# An antibody Fv against a winged helix-turn-helix regulator

A proline sits within a helix at this site, offering a nonpolar ring beside a glutamate. The target is a winged helix-turn-helix transcriptional regulator from Bacillales. All structures and binding changes here are computed from modelled interfaces, and none is measured.

Target sequence: MKIVPDQCQVSQAMDVIIGKWKLAILLHLLAHGPTRFGALQRAVPAVTPKVLTQQLRELEEEDIINRNVYPENPPKVEYDISTYGQSLEPILNAMHQWGLDHMAYKQTRDKKEDNGV

Starting Fv, numbered sequentially along each chain: VH: QVQLQESGPGLVKPSETLSLTCTVSGGSMRRYYWSWIRQPPGKGLEWIGYINDIGLSKYNPSLKSRVTISVDTAKNQFSLNLNSVTAADTAVYYCARILNGLLVLLRGEPGSEVWGQGTPVTVSS VL: DIVMTQSPLSLPVTPGEPASMSCRSSQSLLLSNGNNILDWYLQKPGQSPQLLIYLASKRASGVSDRFSGSGSGTNFTLKISRVEAEDVGVYYCMQKFATPFTFGPGTKVDIK

The predicted pose of the binder on its target:
């Protein structure tokens, strides 16, 4: 299969999860499970309610998260990673490990520069 | 309860390929890393590599040119092939679920770490 | 590669006494959130390694509170407050910070 820039599925995948706040939302839900709106707002720095609402709607439209409404008075609303959305976890884990390996690589590179030549 | 069991030949001739399979029972392979680790007689532990459920793998550079780890989620198995073995490859080989990485850091919990019982492999003429 | 070292390599103990061992890494294992990606394992004679301590200081499920881990950055310590006969084996530290993941050479704990 020949890969060209405007046919790359990596770009399309990044469009689903990339955004200033989407990664933080996803990581919180993966780590802590079902979460109410207010708790998400406190966990995601510098997000306004309007922006958080839009980010959650976009993730829900892609089936990455579920919005669960429980019959209480007033109703309880929670957000959770969907079964389908859990397929992102191994990808995020691989990126996380690459990030750690990259930090170690830079530390080795910087030691060589400090030692001269 | 998740259990891991190594299987494969206990004796391999020099220059041949060592092939081992780890069978996972009592749970899903999803969202975990699956590792091979070995221990030469009387010596310490060496991480060989891991693979996740979508086939992303990483190998110890000391073995990278000779090692392949594969996963078959339909059979709930992952495997190790180590080419061109020598006496230095004689060891007990363990399969393990030892890394959940990101979730361990985010949750502060180890997840569910599991090791196989280990299978001794001797490389000898 | 991150090199792990341990001392002592051999640690004879008397049941009921405390024991202490150390582990050192060639690079920091500390993340900006304060966690150190350093685990401790016990391999009892004839058994597979079992996880004792993760993230430098947290006990794995089912592990006795006689075990405690401490340290940060490049220096780590495992303590057993009161050694029991079942604690005999080899204690390994392992860094899971960067691939290749690496183990220390082990501290062999034996009854005197």
């Amino acid at each position: 299969m020949k890969i060209v820039p405007d046919q790359c599925q990596v770009s399309q995948a990044m469009d689903v999860i990339i955004g200033k706040w989407k990664l933080a939302i996803l990581l919180h839900l993966l780590a802590h499970g079902p979460t109410r709106f207010g708790a998400l707002q406190r966990a995601v720095p510098a997000v306004t309610p309007k922006v958080l609402t839009q980010q959650l709607r976009e993730l829900e439209e892609e089936d990455i998260i579920n919005r669960n409404v429980y019959p209480e008075n007033p109703p309880k609303v929670e957000y959770d990673i969907s079964t389908y959305g859990q397929s992102l976890e191994p990808i995020l884990n691989a990126m996380h490990q690459w990030g750690l390996d990259h930090m170690a690589y830079k530390q080795t590179r910087d030691k060589k520069e400090d030692n001269g030549v | 309860q998740v259990q891991l069991q190594e299987s494969g030949p206990g004796l391999v001739k020099p220059s041949e390929t060592l092939s081992l399979t780890c069978t996972v029972s009592g749970g899903s392979m999803r969202r975990y890393y699956w590792s091979w680790i070995r221990q030469p007689p009387g010596k310490g532990l060496e991480w060989i590599g891991y693979i996740n459920d979508i086939g992303l793998s990483k190998y110890n550079p000391s073995l990278k040119s000779r090692v392949t780890i594969s996963v078959d989620t339909a059979k709930n198995q992952f495997s190790l092939n180590l080419n061109s073995v020598t006496a230095a490859d004689t060891a007990v080989y363990y399969c393990a679920r030892i890394l959940n990485g990101l979730l361990v850091l985010l949750r502060g919990e180890p997840g569910s770490e599991v090791w196989g019982q280990g299978t001794p492999v001797t490389v000898s003429s | 590669d991150i090199v792990m070292t341990q001392s002592p390599l051999s640690l004879p103990v008397t049941p009921g006494e405390p024991a202490s061992m150390s582990c050192r890494s060639s690079q920091s294992l500390l993340l900006s959130n304060g966690n150190n990606i350093l685990d401790w394992y016990l391999q009892k004679p004839g058994q597979s390694p079992q996880l004792l301590i993760y993230l430098a200081s947290k006990r794995a499920s089912g592990v006795s509170d006689r075990f405690s881990g401490s340290g940060s950055g490049t220096n780590f310590t495992l303590k057993i407050s009161r050694v029991e006969a079942e604690d005999v084996g080899v204690y390994y530290c392992m860094q899971k910070f960067a691939t290749p993941f690496t183990f220390g050479p082990g501290t062999k704990v034996d009854i005197k």

## The heavy-chain loops and the helix around target Pro90

Trial 1 combines heavy-chain p.Arg31Gly with light-chain p.Ala98Pro, and the computed result is much weaker binding than the starting design's. Arg31 forms a salt bridge with target Glu89 and hydrogen-bonds to Gln86, which a glycine side chain cannot do, while Ala98 only grazes the target. The variant has no reliable pose, and either substitution could be responsible.

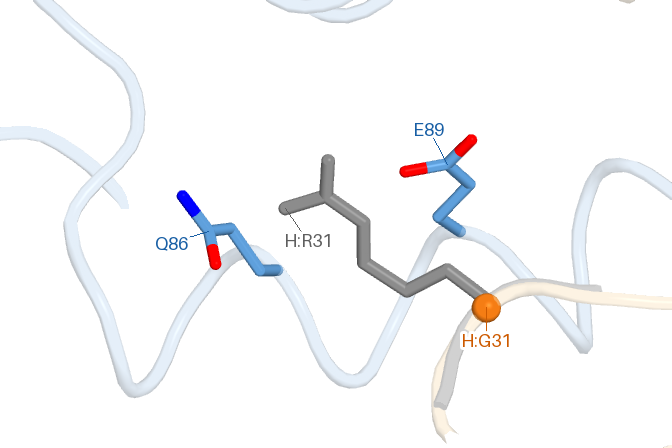
Heavy-chain p.Arg31Gly overlaid on the earlier pose near target Gln86 and Glu89, with the old side chain gray, the new orange and the target blue. Dashes in these pictures mark polar contacts in a single prediction; the description keeps to bonds found in a majority of the models.

In trial 2, heavy-chain p.Leu102Gln/p.Leu106Tyr is set against the starting design, and its predicted binding is inferior. Leu102 nestles among target Leu27, Leu92, Asn93 and His96, and Leu106 rests on Ala31. A polar amide and a bulky ring may suit these largely nonpolar spots poorly, though the new pose is uncertain.

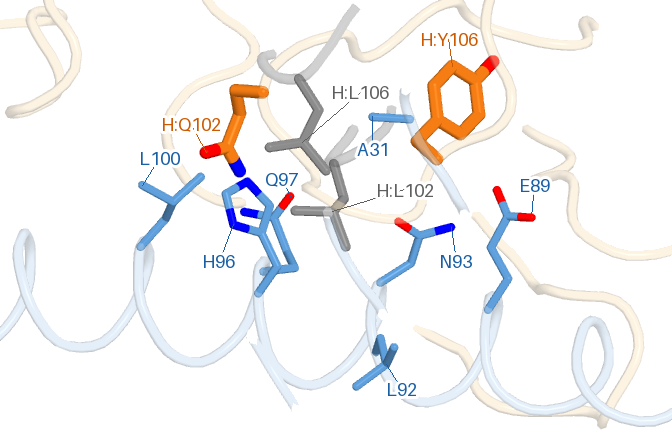
Heavy-chain p.Leu102Gln/p.Leu106Tyr overlaid on the earlier pose, with target Ala31, Leu92, Asn93 and His96.

Should the binder carry heavy-chain p.Leu103Phe/p.Arg107Asn (trial 3), its predicted affinity falls. Leu103 lies against target Glu89, and Arg107 hydrogen-bonds to the Leu30 backbone. Asparagine may be too short to reach, but no dependable pose confirms this.

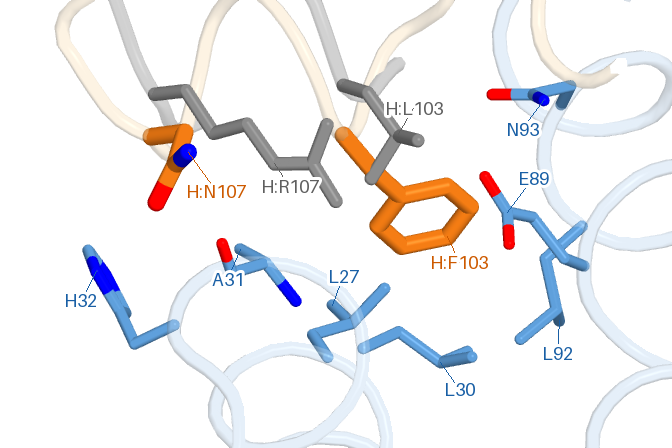
Heavy-chain p.Leu103Phe/p.Arg107Asn near target Leu30, Ala31 and Glu89.

In trial 4, heavy-chain p.Tyr33Glu/p.Asn100Pro produces much tighter predicted binding and becomes the best design so far. Glu33 gives up the tyrosine's contacts with target Asn93 and Ala94, while Pro100 settles against Asn93, which the asparagine only brushes. Light-chain Leu31 and Phe97 also pick up target Met103. Proline may stiffen CDR-H3 in a useful shape, but the two substitutions are not tested separately.

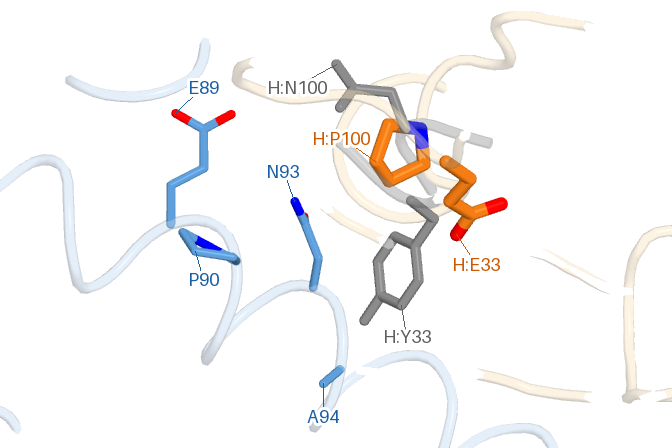
Heavy-chain p.Tyr33Glu/p.Asn100Pro near target Asn93 and Ala94.

Trial 5, heavy-chain p.Leu103Trp/p.Arg107His, is computed to bind more weakly than the best design so far. Trp103 lies against target Glu89 and His107 hydrogen-bonds to the Ala31 backbone, but heavy-chain Arg31 loses a bond to the target Leu30 backbone. These mixed changes do not clearly explain the decline.

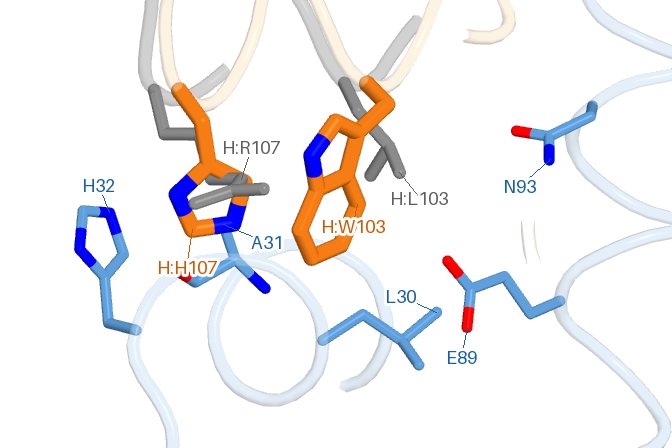
Heavy-chain p.Leu103Trp/p.Arg107His near target Leu30, Ala31 and Glu89.

Trial 6 joins heavy-chain p.Leu102Phe/p.Arg107Leu to light-chain p.Leu31Arg/p.Ala98Leu, and predicted binding is far inferior. Phenylalanine could crowd the space that Leu102 fills by target Leu27, Leu92 and His96, and arginine puts a charge where light-chain Leu31 meets target Met103. No trustworthy pose emerges to separate the effects.

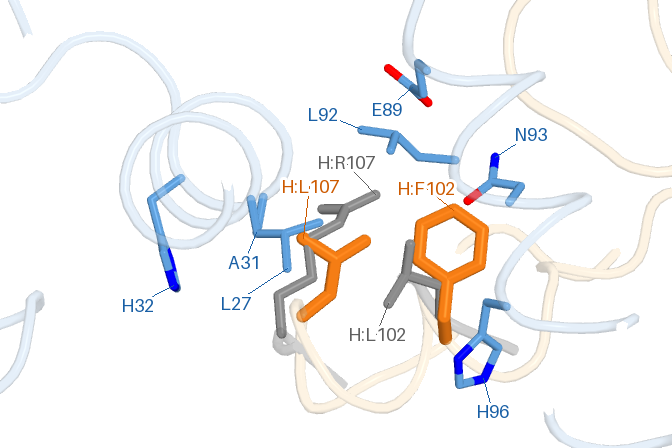
Heavy-chain p.Leu102Phe/p.Arg107Leu overlaid on the earlier pose, with target Leu27, Ala31, Leu92 and His96.

With heavy-chain p.Arg31Ser/p.Asp53Tyr/p.Leu56Ile and light-chain p.Ile37Leu (trial 7), predicted affinity rises, and all four carry forward. Ser31 trades the salt bridge to target Glu89 for a hydrogen bond, so a positive charge appears dispensable here. Tyr53 covers target Pro90, Ile56 meets Ala94 and Leu37 reaches Leu100, where their predecessors make little or no contact. Heavy-chain Arg107 also bonds to the target backbone at Leu30 and Ala31. Fuller coverage of nonpolar surface plausibly helps.

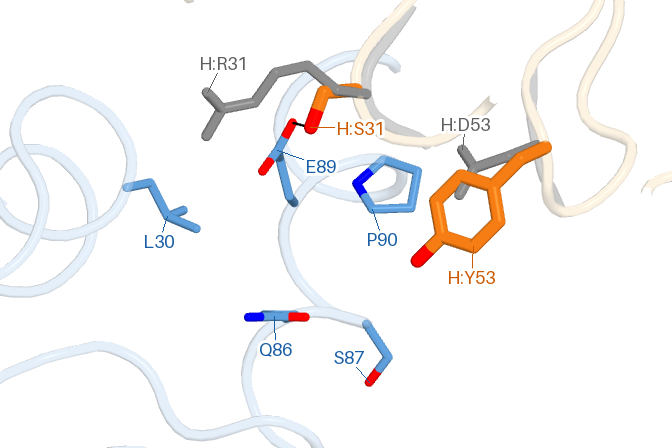
Heavy-chain p.Arg31Ser/p.Asp53Tyr near target Glu89 and Pro90.

In trial 8, heavy-chain p.Ile54Pro/p.Leu105Asn produces much looser predicted binding. Pro54 touches target Pro90 just as the isoleucine does, and Asn105 loses only a glancing contact with His96. So little changes at the interface that loop distortion is a possible cause.

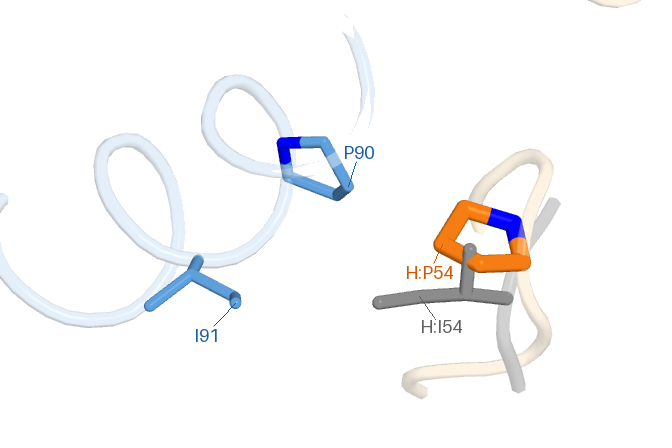
Heavy-chain p.Ile54Pro near target Pro90 and Ile91.

Tighter binding is computed for trial 9, heavy-chain p.Leu99Glu/p.Glu109Asp, which becomes the best design so far. Neither position holds a steady target contact before or after. Elsewhere, heavy-chain Arg30 meets target Gln86, Glu33 hydrogen-bonds to Asn93, and Tyr53 bonds to the Gln86 backbone. The effect seems indirect, perhaps through how the loops sit.

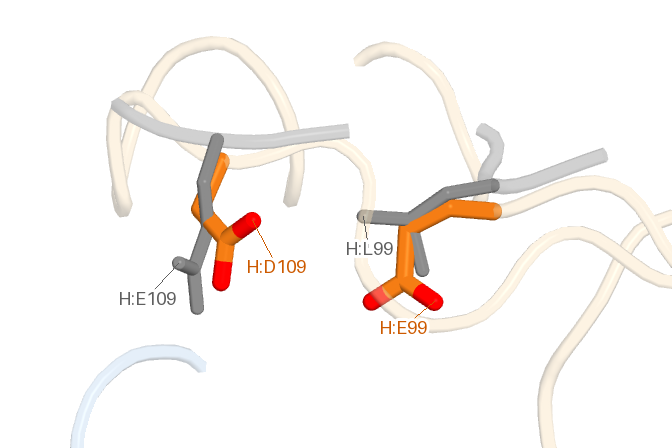
Heavy-chain p.Leu99Glu/p.Glu109Asp, with no target residue close enough to draw.

## The interface from target Asn93 to Met103

Trial 10 pairs heavy-chain p.Lys58Tyr with light-chain p.Thr99Phe, and predicted binding is far inferior. Both original residues engage target Asp101, the lysine by a salt bridge and the threonine by hydrogen bonds. The aromatic replacements probably serve this carboxylate poorly, although the variant cannot be placed with confidence.

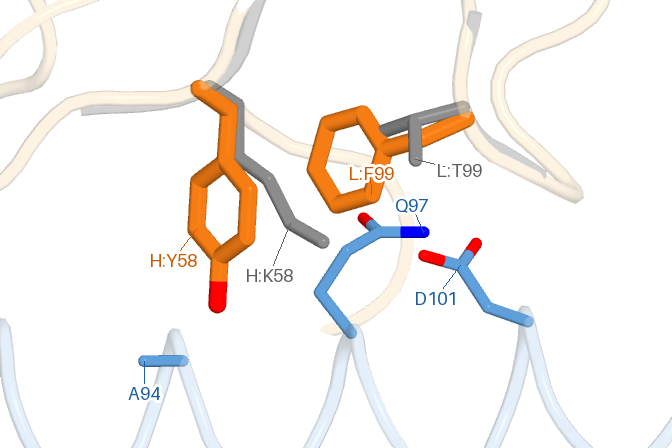
Heavy-chain p.Lys58Tyr and light-chain p.Thr99Phe overlaid on the earlier pose, near target Gln97 and Asp101.

Should the binder carry heavy-chain p.Tyr50Arg and light-chain p.Leu31Glu (trial 11), predicted affinity falls steeply. Tyr50 only skims target Asn93, whereas Arg50 lies against Gln97. Glu31 leaves target Met103 to bond with His96 and touch Leu100. Heavy-chain Tyr53 loses its bonds to the target backbone, suggesting that the new contacts come at the cost of the wider fit.

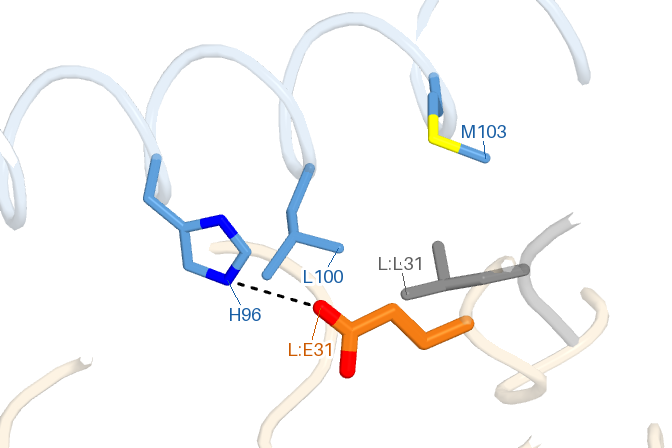
Light-chain p.Leu31Glu near target His96, Leu100 and Met103.

In trial 12, heavy-chain p.Glu33Asp with light-chain p.Phe101Met produces about equivalent predicted binding and is not kept. The shorter Asp33 loses the hydrogen bond to target Asn93, and Met101 only grazes Gln97, where the phenylalanine packs. Neither contact appears essential.

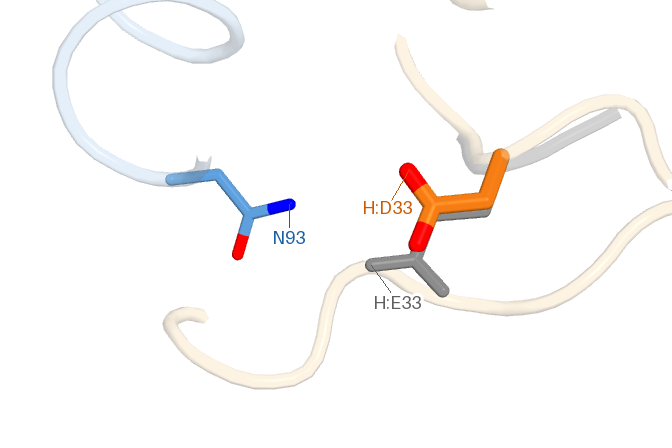
Heavy-chain p.Glu33Asp beside target Asn93.

## The loops facing target Gln86 to Asn93, Ala31 and Leu100

Much weaker binding is computed for trial 13, heavy-chain p.Tyr53Asp/p.Pro100Gln with light-chain p.Asn36Ser/p.Ala98Pro. This removes the tyrosine ring from target Ser87 and Pro90, and the proline from Glu89 and Asn93, while the light-chain positions have little target contact. Those losses may matter, but the pose is unresolved, and Pro98 also features in the poorly scoring trial 1.

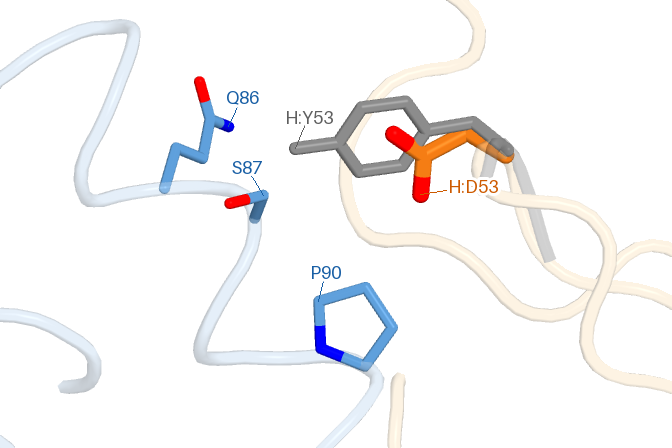
Heavy-chain p.Tyr53Asp overlaid on the earlier pose, near target Gln86, Ser87 and Pro90.

Trial 14, heavy-chain p.Leu103Trp/p.Arg107Ile, is predicted to be far inferior to the best design so far. Trp103 touches more of the target than leucine does and hydrogen-bonds to Glu89 and Asn93. However, Ile107 cannot make the arginine's bonds to the target Leu30 and Ala31 backbone, and heavy-chain Glu33 and Tyr53 also lose hydrogen bonds. The bulky indole may displace its neighbors.

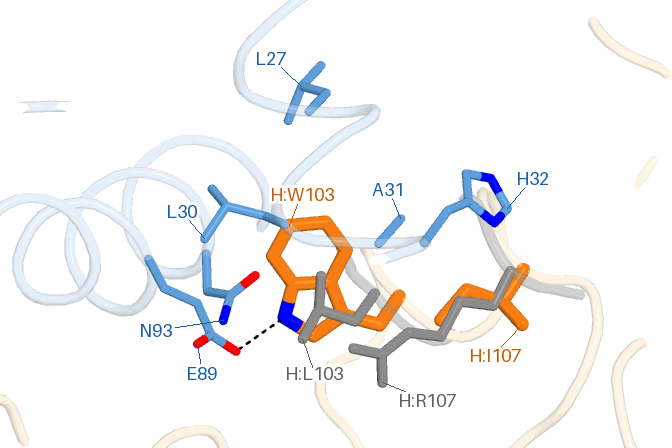
Heavy-chain p.Leu103Trp/p.Arg107Ile near target Leu30, Ala31, Glu89 and Asn93.

With heavy-chain p.Pro100Lys and light-chain p.Phe97Trp (trial 15), predicted affinity drops sharply. Lys100 adds a salt bridge to target Glu89, but heavy-chain Ser31 loses its bond there, and Tyr53 its bond to the Gln86 backbone. Trp97 gains a bond to the target Leu100 backbone while leaving Ala104. Losing proline's rigidity could outweigh the gains.

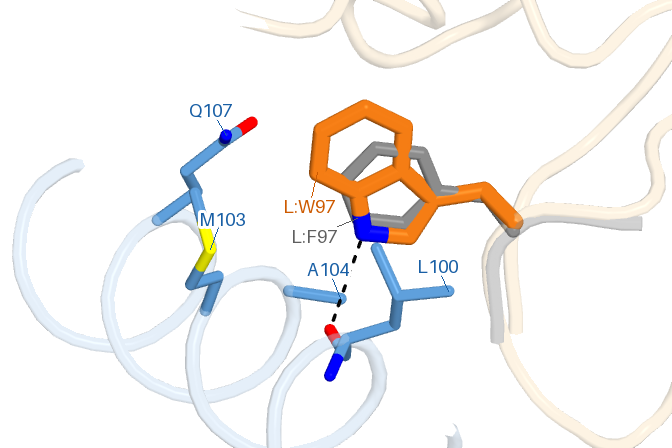
Light-chain p.Phe97Trp near target Leu100, Met103 and Ala104.

In trial 16, heavy-chain p.Leu103Arg/p.Leu106His produces much looser predicted binding. Arg103 pairs with target Glu89 but gives up Leu30, and His106 exchanges packing on Ala31 for a backbone bond to His32. Heavy-chain Tyr53 again slips from the target Gln86 backbone. The added polar contacts apparently fail to repay the lost packing.

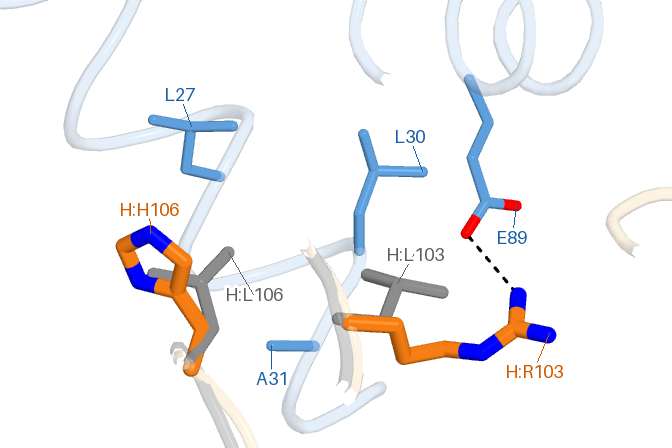
Heavy-chain p.Leu103Arg/p.Leu106His near target Leu27, Leu30, Ala31 and Glu89.

Weaker binding is computed for trial 17, heavy-chain p.Asn52Tyr/p.Ile54Trp. Tyr52 keeps target Pro90 and adds Asn93, but Trp54 loses the isoleucine's hold on Pro90 and Ile91. Tyr53 lets go of the target backbone, suggesting that consecutive aromatic residues crowd this loop.

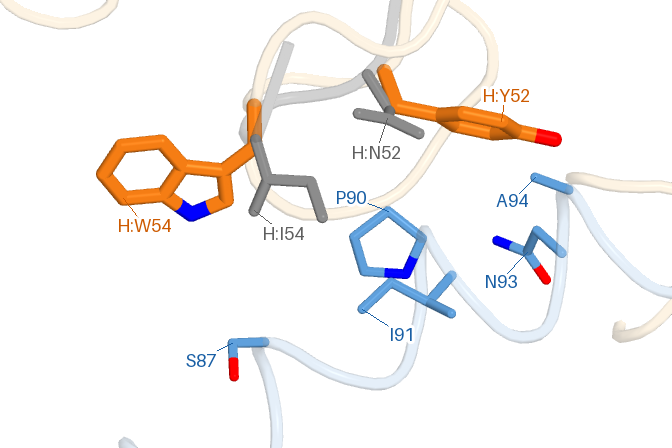
Heavy-chain p.Asn52Tyr/p.Ile54Trp near target Pro90, Ile91 and Asn93.

## The whole interface

The overall best design comes from trial 9 and is predicted to bind far better than the start, with a confidently modelled interface. It carries heavy-chain p.Arg31Ser/p.Tyr33Glu/p.Asp53Tyr/p.Leu56Ile/p.Leu99Glu/p.Asn100Pro/p.Glu109Asp and light-chain p.Ile37Leu.

Final sequence: VH: QVQLQESGPGLVKPSETLSLTCTVSGGSMRSYEWSWIRQPPGKGLEWIGYINYIGISKYNPSLKSRVTISVDTAKNQFSLNLNSVTAADTAVYYCARIEPGLLVLLRGDPGSEVWGQGTPVTVSS VL: DIVMTQSPLSLPVTPGEPASMSCRSSQSLLLSNGNNLLDWYLQKPGQSPQLLIYLASKRASGVSDRFSGSGSGTNFTLKISRVEAEDVGVYYCMQKFATPFTFGPGTKVDIK

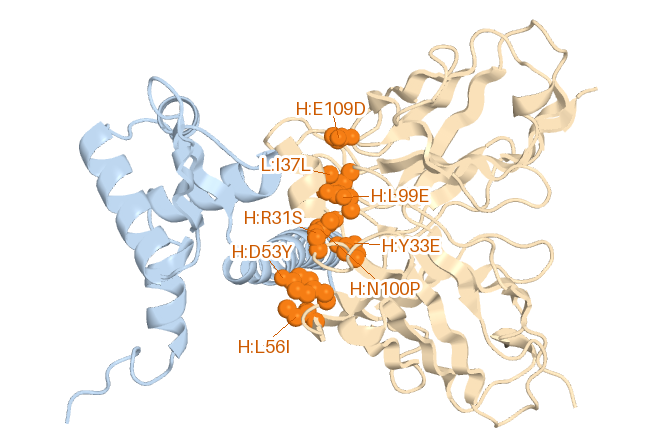
The final complex, with the target pale blue, the binder pale orange and side chains that differ from the start as orange spheres.

Every trial changes several residues, so preferences at single positions are inferences. The predictions favor heavy-chain Tyr53 and Ile54 over target Pro90, with the tyrosine also bonding to the Gln86 and Ser87 backbone. In CDR-H3 they favor rigid Pro100 against target Asn93, leucines at 102, 103 and 106 on the surface around target Leu27, Leu30, Ala31 and Leu92, and the long Arg107 reaching the target backbone.

Target Leu100 and Met103 appear to suit nonpolar partners, supplied by light-chain Leu31, Leu37 and Phe97. Target Asp101 suits a cation and a hydroxyl, from heavy-chain Lys58 and light-chain Thr99, while heavy-chain Ser31 seems enough for target Glu89. The predictions disfavor bulkier or polar replacements for the CDR-H3 leucines, and new salt bridges to Glu89 that come at the expense of the surrounding fit.